Engineer: The target is a HIT-like protein from Kickxellaceae, possibly just one domain of it: MPSTELAGSHSAAQTLPDELVSQKQPGREGVTRQFTWPEVKKVVAANRLELLGRVTPKELAYREDMRQIREKYGSVVNYIRNVKLADFIADDLAEHLMILNDYPYALPEDAAHYIVWSKKTLTPGIVPDPAVREIIVTRLDELIGQGKYEWVWFVNPLHLQSIPEVVHGHLIVQRL

The starting design is a 73-residue minibinder: MDYDDWDDARQDLKVQIREKLGMSYDELYRSQVKAAGKSENAPREEAKELLRKILDYAAEHGVDVSRMRRALR

Here is the predicted structure of the unmutated complex.
């Protein structure tokens, strides 16, 4: 009997506490507080990616920055491709780029939020493609040290993406 | 052009769904995925079809889905 036998359920036996679900208020921009690392792990494991986000002031600042970028560059996609990722896109040998998120989610102080930009499609969900997993582990072992961190990975499904035109995944890393 | 930006169209849709259906966009998406027997992490083309079904449903309840339909093309 497969672990996801129940239709559409990622974890049939796992229910998130009400306080985690309430962090994302209907009609409210962003989340109300930082998540703890155990909370981040629970949300990702339950595939409730919509519950993650920036605290409200930072979400509003993000949206204003995106508005200004759209005005200056014509679109956020133009900015990302021609300015932010120009060197990556021009490097025919590079398949992936792991860099810190300019607009991180509401996370613990010891956590870091990376974006992994990709020239190839990424599988939506919480399991990294093998090539991506290799890059993550190699870079985190180098940056932090083997056994000195934990991490979660996710690729937002289309309905949750802000920038679907440029393939990317999210990597959240907690230093131990 | 501003009306057809993906994220802007998506945020507008979320507001209208709350106002006209009394539920969150994410609740609606999850219910439709479950009803269809699909994964919430569907590949892009399947996810587009799921979104189109959600737009059809929302339109039946008075939501102006035209911006989001254009963004999905």
């Amino acid at each position: 009997m497969p672990s996801t036998e129940l239709a559409g359920s990622h974890s049939a036996a796992q229910t998130l506490p009400d306080e985690l679900v309430s962090q994302k208020q209907p009609g409210r921009e962003g989340v109300t507080r930082q998540f703890t690392w155990p909370e981040v792990k629970k949300v990702v494991a339950a595939n409730r990616l919509e519950l993650l986000g920036r605290v409200t002031p930072k979400e509003l600042a993000y949206r204003e920055d995106m508005r200004q970028i759209r005005e200056k560059y014509g679109s956020v996609v133009n900015y990302i491709r021609n300015v932010k990722l120009a060197d990556f896109i021009a490097d025919d040998l590079a398949e992936h780029l792991m860099i810190l998120n300019d607009y991180p989610y509401a996370l613990p102080e010891d956590a870091a939020h990376y974006i992994v930009w990709s020239k190839k499609t990424l599988t939506p969900g919480i399991v990294p493609d093998p090539a991506v997993r290799e890059i993550i582990v190699t870079r985190l072992d180098e940056l932090i040290g083997q056994g000195k961190y934990e991490w979660v990975w996710f690729v937002n499904p289309l309905h949750l993406q802000s920038i679907p035109e440029v393939v990317h995944g999210h990597l959240i890393v907690q230093r131990l | 052009m501003d009306y057809d930006d993906w994220d802007d169209a998506r945020q507008d849709l979320k507001v209208q769904i709350r106002e006209k259906l009394g539920m969150s966009y994410d609740e609606l998406y999850r219910s439709q995925v479950k009803a269809a027997g699909k994964s919430e992490n569907a590949p892009r083309e399947e996810a587009k079809e799921l979104l189109r079904k959600i737009l059809d449903y929302a339109a039946e309840h008075g939501v102006d889905v035209s911006r989001m339909r254009r963004a999905l093309r």

Where does it sit?

Analyst: Its three helices gather around the target's stretch from Leu158 to Pro164, with target Glu50, Arg63 and Arg70 nearby. Every structure and outcome here is computed by prediction, not measured in a lab. Each mutant is compared with the incumbent, the best design so far, and its mutations carry forward only if it takes over.

Engineer: Take R10K/R44Q. Binder Arg10 hydrogen-bonds to target Ser162 and the backbone of His159 and Gln161. Binder Arg44 lies against target Pro164 and bonds to its backbone.

Analyst: The mutant is predicted to bind worse. Lys10 keeps the backbone bonds but loses Ser162, while Gln44 only grazes target Leu158. Glutamine may be too short to reach Pro164, though either mutation could be responsible.

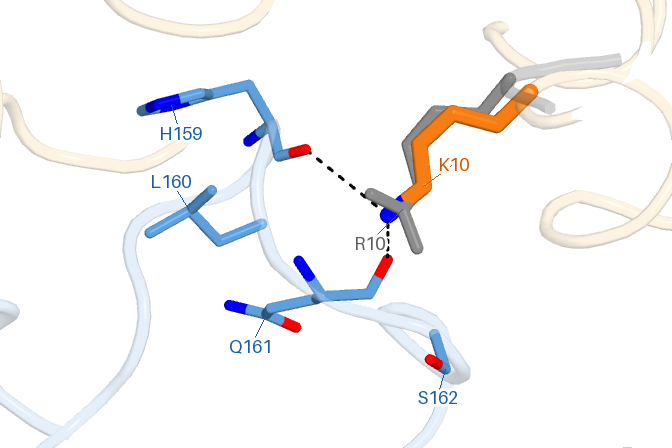
R10K beside target His159, Leu160, Gln161 and Ser162, with the old side chain gray, the new one orange and target residues blue. Throughout, dashed lines are the polar contacts of just the one model drawn; some don't hold up in repeat predictions, and the text doesn't count them.

Engineer: What about R30Q? Arg30, in binder helix 2, forms a salt bridge with target Glu50 but sits near the like-charged target Arg48.

Analyst: The predicted effect is negative. Gln30 hardly reaches Glu50, and binder Tyr25 loses its bond to the target's His159 backbone. The salt bridge seems worth more than relief from the neighboring positive charge.

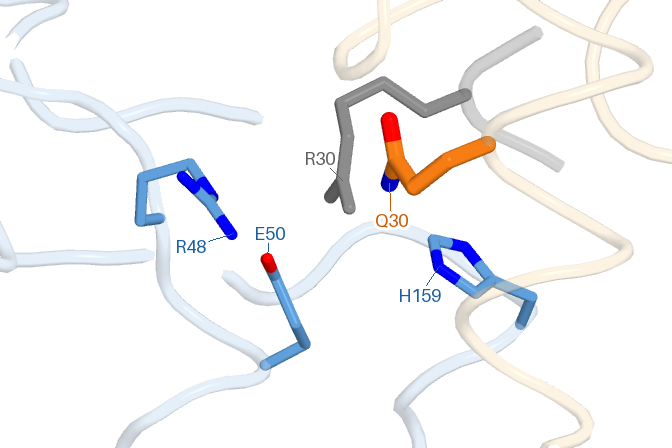
R30Q with target Arg48, Glu50 and His159.

Engineer: And Q11H/Y29W/K48R? Binder Gln11 bonds to and rests on target Arg63, while binder Tyr29 and Lys48 lean on target His159 and Leu158, respectively.

Analyst: This is predicted to bind worse. All three keep their partners, and Trp29 adds a hydrogen bond to His159. However, binder Tyr25 loses its backbone bond there and binder Leu51 loses its His159 contact. The larger ring may crowd its neighbors, but it isn't tested alone.

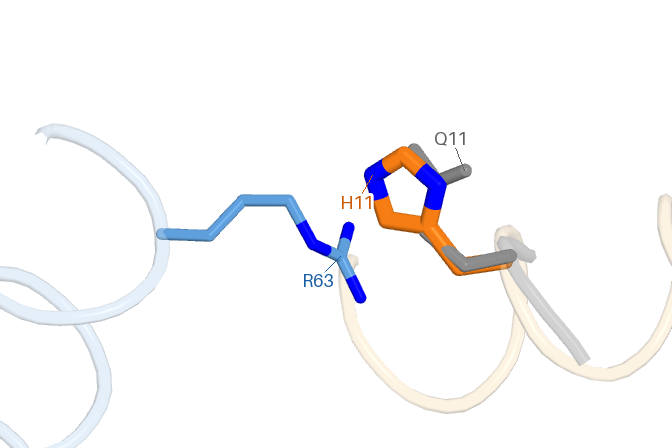
Q11H next to target Arg63.

Engineer: Q32H changes a helix 2 residue with no lasting target contact. What happens?

Analyst: It is predicted to bind better and becomes the incumbent. His32 makes no lasting contact either, so the contacts don't explain the gain.

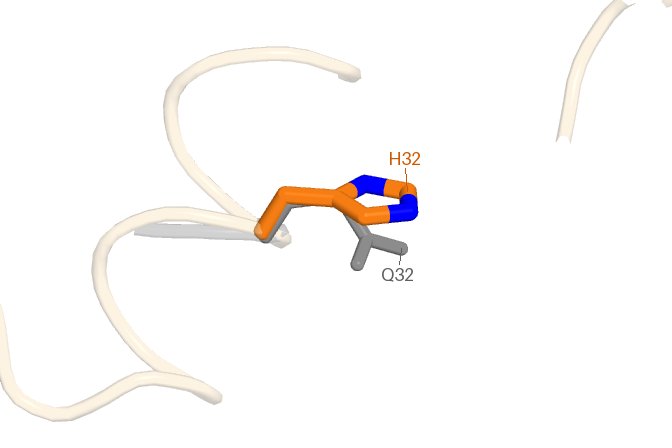
Q32H, with no target residue close enough to draw.

Engineer: How does R30E fare? Binder Arg30 still pairs with target Glu50 and lies against target Arg48.

Analyst: Here the predicted effect is negative. Glu30 puts a negative charge beside Glu50 and forms no bridge to Arg48. Together with the glutamine result, this suggests that the position needs a positive partner for Glu50.

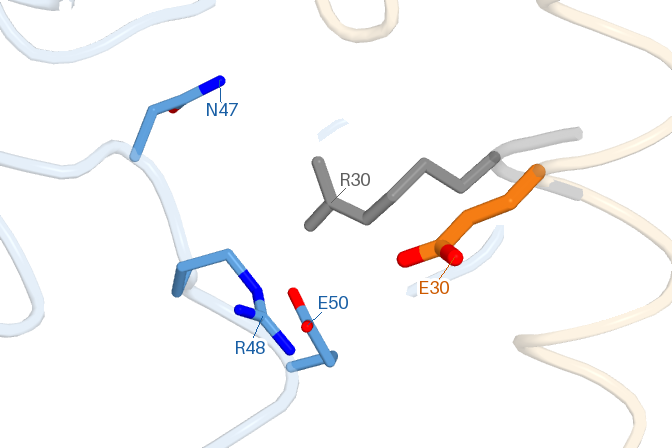
R30E with target Asn47, Arg48 and Glu50.

Engineer: Consider Y3M/A42M, both in binder loops. Tyr3 has no persistent contact, and Ala42 just brushes target Pro124.

Analyst: The pair is predicted to bind worse. Neither methionine gains a contact. Elsewhere, binder Asp26 and Arg30 gain hydrogen bonds, while binder Tyr25 loses its bond to target His159 and binder Leu51 slips off that residue. A shift around His159 is possible, but the cause is unclear.

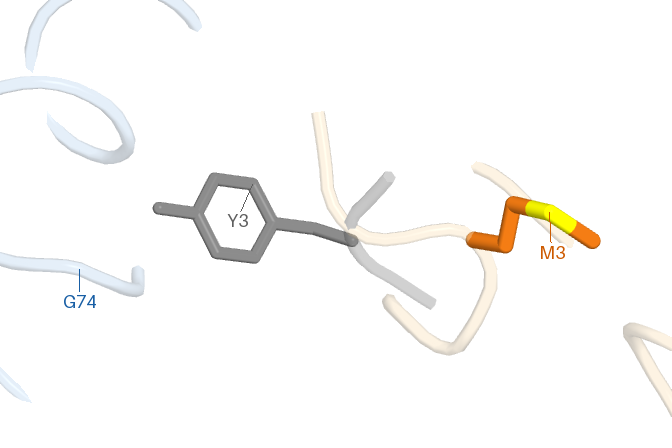
Y3M near target Gly74.

Engineer: What of D4E/D8E/R18Q? Binder Asp4 has no regular partner, Asp8 scarcely reaches target Arg70, and binder Arg18 rests on target Pro26.

Analyst: The predicted effect is positive, so all three carry forward. Glu8 now lies against Arg70 in a salt bridge, and binder Tyr3 settles on target Ser75. Glu4 stays free, Gln18 only skims Pro26, and binder Tyr25 loses its backbone bond. Glutamate's extra reach at position 8 is a plausible reason, though it isn't isolated.

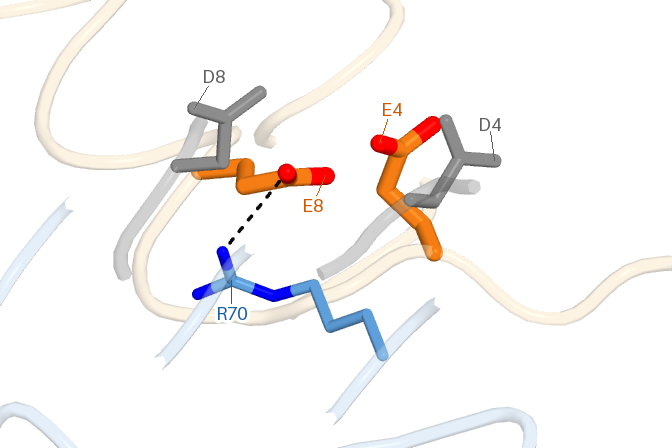
D8E and D4E, shown with target Arg70.

Engineer: In helix 3 there is L51M/I54M. Binder Leu51 sits against target Leu158 and His159, and Ile54 has no stable target contact.

Analyst: This mutant is predicted to bind better and takes over. Met51 keeps both partners, Met54 makes no stable contact, and binder Tyr25 regains its bond to the His159 backbone. Flexible methionine may fit this surface more closely than branched leucine, or Met54 may help from within the binder.

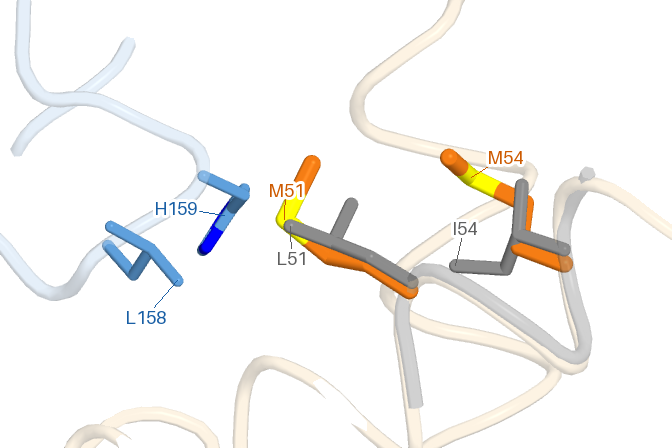
L51M and I54M with target Leu158 and His159.

Engineer: Now R10L/M51V. Binder Arg10 bonds to target Ser162 and the Gln161 backbone, and binder Met51 covers target Leu158 and His159.

Analyst: It is predicted to bind far worse. Leu10 loses both bonds, and Val51 leaves Leu158 and hardly meets His159. Binder Gln11 also loses its bond to target Arg63, and binder Arg44 its contact with Leu158. Valine is probably too short here, although the two mutations' shares are unknown.

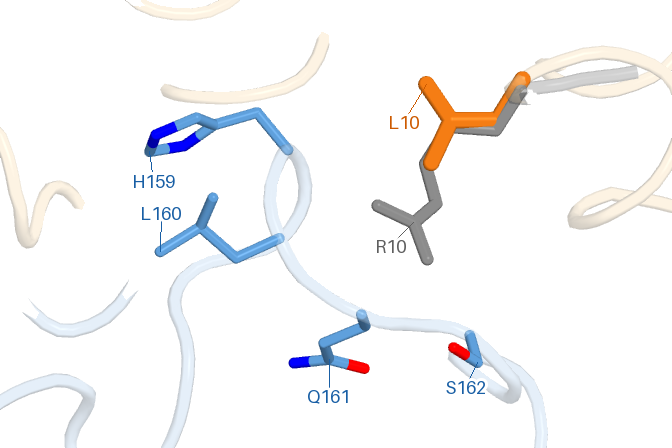
R10L with target His159, Leu160, Gln161 and Ser162.

Engineer: What does Y29F/K48H do? Binder Tyr29 touches target His159, and binder Lys48 touches target Leu158.

Analyst: Its predicted effect is negative. Phe29 and His48 keep those same partners, so the contacts offer no explanation for the loss.

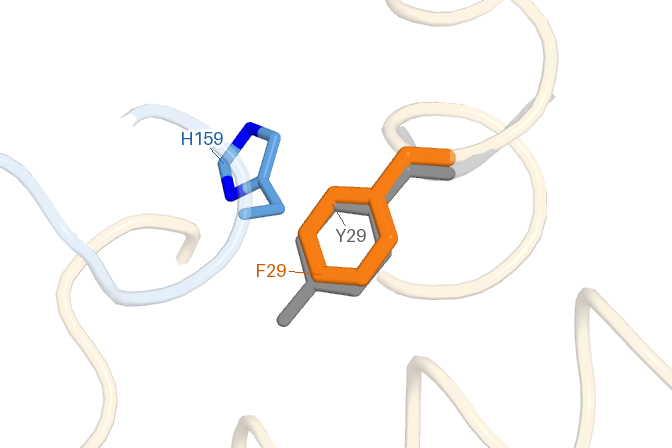
Y29F beside target His159.

Engineer: Try Y25R/N41F/R44H. Binder Tyr25 rests on target His159 and bonds to its backbone. Binder Asn41 bonds to target Asn47 and touches Pro124 and Gly125, while binder Arg44 spans target Leu158 and Pro164.

Analyst: The combination is predicted to bind far worse. Arg25 preserves the His159 contacts. Phe41 touches more of the target but cannot make the Asn47 bond, His44 loses Pro164 and its backbone bond, and binder Lys48 leaves Leu158. The added nonpolar contact apparently fails to repay these losses.

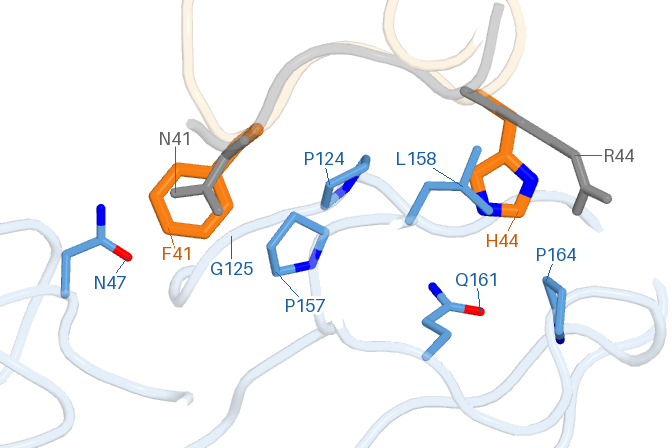
N41F and R44H among target Asn47, Pro124, Gly125, Pro157, Leu158 and Pro164.

Engineer: And Y3L/R10V? Binder Tyr3 lies on target Ser75, and binder Arg10 has its bonds to target Gln161 and Ser162.

Analyst: Predicted binding is about the same, and the incumbent stays. Neither Leu3 nor Val10 holds a target contact. Arg10's bonds therefore look dispensable, which points toward R44Q and M51V as the costly mutations in the earlier pairs, without proving it.

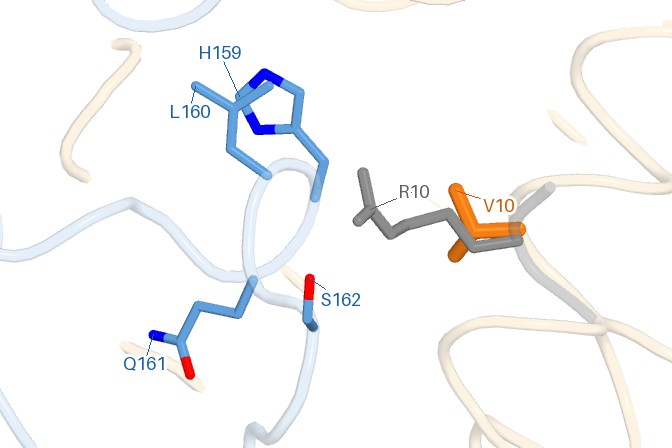
R10V with target His159, Leu160, Gln161 and Ser162.

Engineer: How about D7K/Y25T? Binder Asp7 sits against target Ser162, and binder Tyr25 holds target His159.

Analyst: The predicted effect is strongly negative. Both positions lose their contacts, and the binder's N-terminus rearranges, with Asp5 giving up its salt bridge to target Arg70. Threonine likely cannot reach His159, and lysine may disturb the acidic patch facing Arg70.

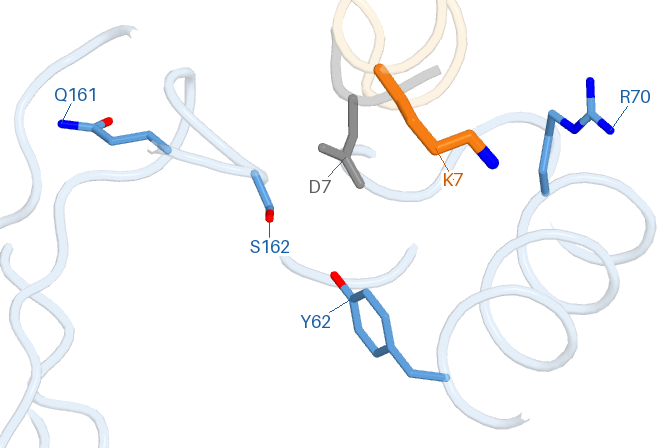
D7K with target Tyr62, Arg70, Gln161 and Ser162.

Engineer: Take W6I/E40H/M51L. Binder Trp6 lies across target Leu158, Ser162 and Pro164 and bonds to the Gln161 backbone. Binder Glu40 grazes target Asn47, Pro157 and His159, and binder Met51 contacts Leu158 and His159.

Analyst: This one is predicted to bind far worse. His40 settles on His159, but Ile6 loses the backbone bond, and binder residues 6, 44 and 51 all lose Leu158. Uncovering that leucine is a likely cause, since isoleucine has neither tryptophan's broad ring nor its NH donor. No single mutation can be blamed, though.

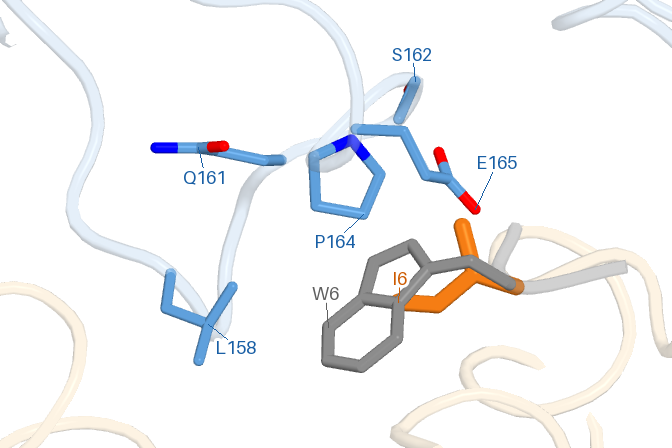
W6I with target Leu158, Gln161, Ser162, Pro164 and Glu165.

Engineer: What about Y3W/E40G? Binder Tyr3 contacts target Ser75, and binder Glu40 has only its glancing contacts.

Analyst: A large negative effect is predicted. Trp3 just skims target Glu165, Gly40 remains marginal, and binder Asp5 loses target Arg70. The bulky ring may displace the N-terminus, or glycine may loosen the loop before helix 3.

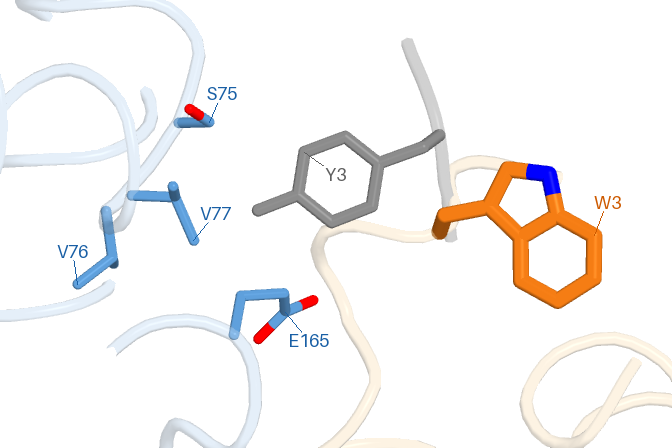
Y3W with target Ser75, Val76, Val77 and Glu165.

Engineer: Then D7Q/Y25N/D26F. Binder Asp7, Tyr25 and Asp26 rest on target Ser162, His159 and Glu50, respectively.

Analyst: The mutant is predicted to bind far worse. It has no reliable modelled placement, so its contacts can't be read. Like D7K/Y25T, it replaces Asp7 and shortens residue 25, suggesting that at least one of them matters, though Phe26 may contribute.

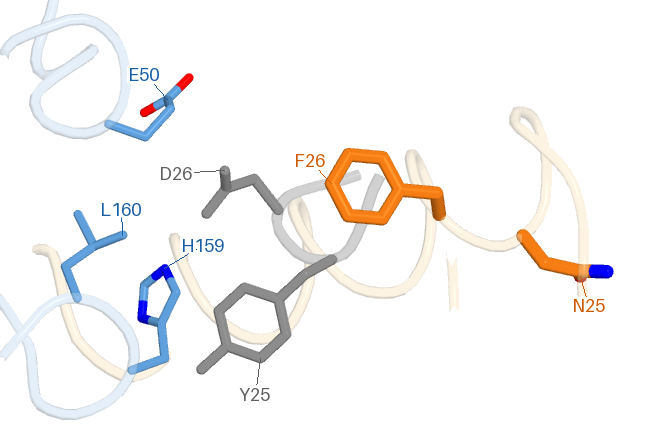
D26F and Y25N, overlaid on the earlier design's pose, with target Glu50, His159 and Leu160.

Engineer: And Y3E by itself, replacing the binder tyrosine on target Ser75?

Analyst: The predicted effect is roughly neutral, so the incumbent remains. Glu3 finds no lasting partner. As with leucine at this position, losing the Ser75 contact appears to cost little.

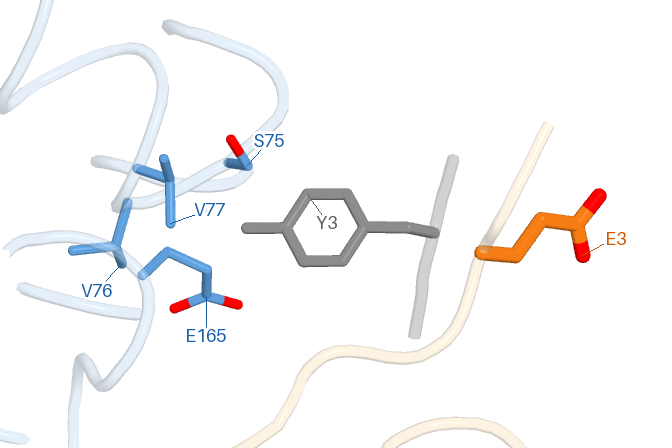
Y3E with target Ser75, Val76, Val77 and Glu165.

Engineer: Which design comes out best overall?

Analyst: The one carrying D4E/D8E/R18Q/Q32H/L51M/I54M, which has a confidently modelled interface and is predicted to bind far better than the start: MDYEDWDEARQDLKVQIQEKLGMSYDELYRSHVKAAGKSENAPREEAKELMRKMLDYAAEHGVDVSRMRRALR

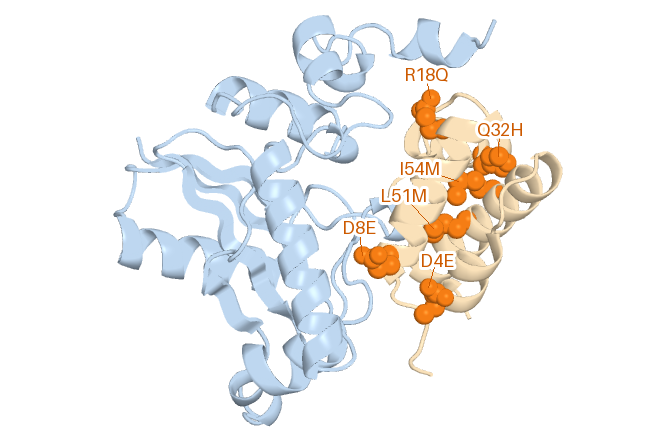
The final complex, with the target pale blue, the binder pale orange and side chains that differ from the start as orange spheres.

Engineer: So what does this target want from a binder?

Analyst: The predictions favor close cover of target Leu158 and His159. On the binder, that means tryptophan's broad ring at 6, flexible methionine at 51, tyrosines at 25 and 29, and lysine at 48. They also favor a long donor, Arg44, reaching the target's Pro164 backbone, and polar Asn41 facing target Asn47. Around this core they favor matched charges: binder Arg30 for target Glu50, and binder Asp5 and Glu8 for target Arg70, with Asp7 retained nearby. His32 helps for reasons unseen, while positions 3 and 10 tolerate some substitutions.

The predictions argue against a neutral or acidic residue at 30, shorter side chains at 6, 25, 44 or 51, and changes that pull binder Asp5 off target Arg70. Only the preferences at 30 and 32 rest on single mutations; most others are inferred from mutations made together.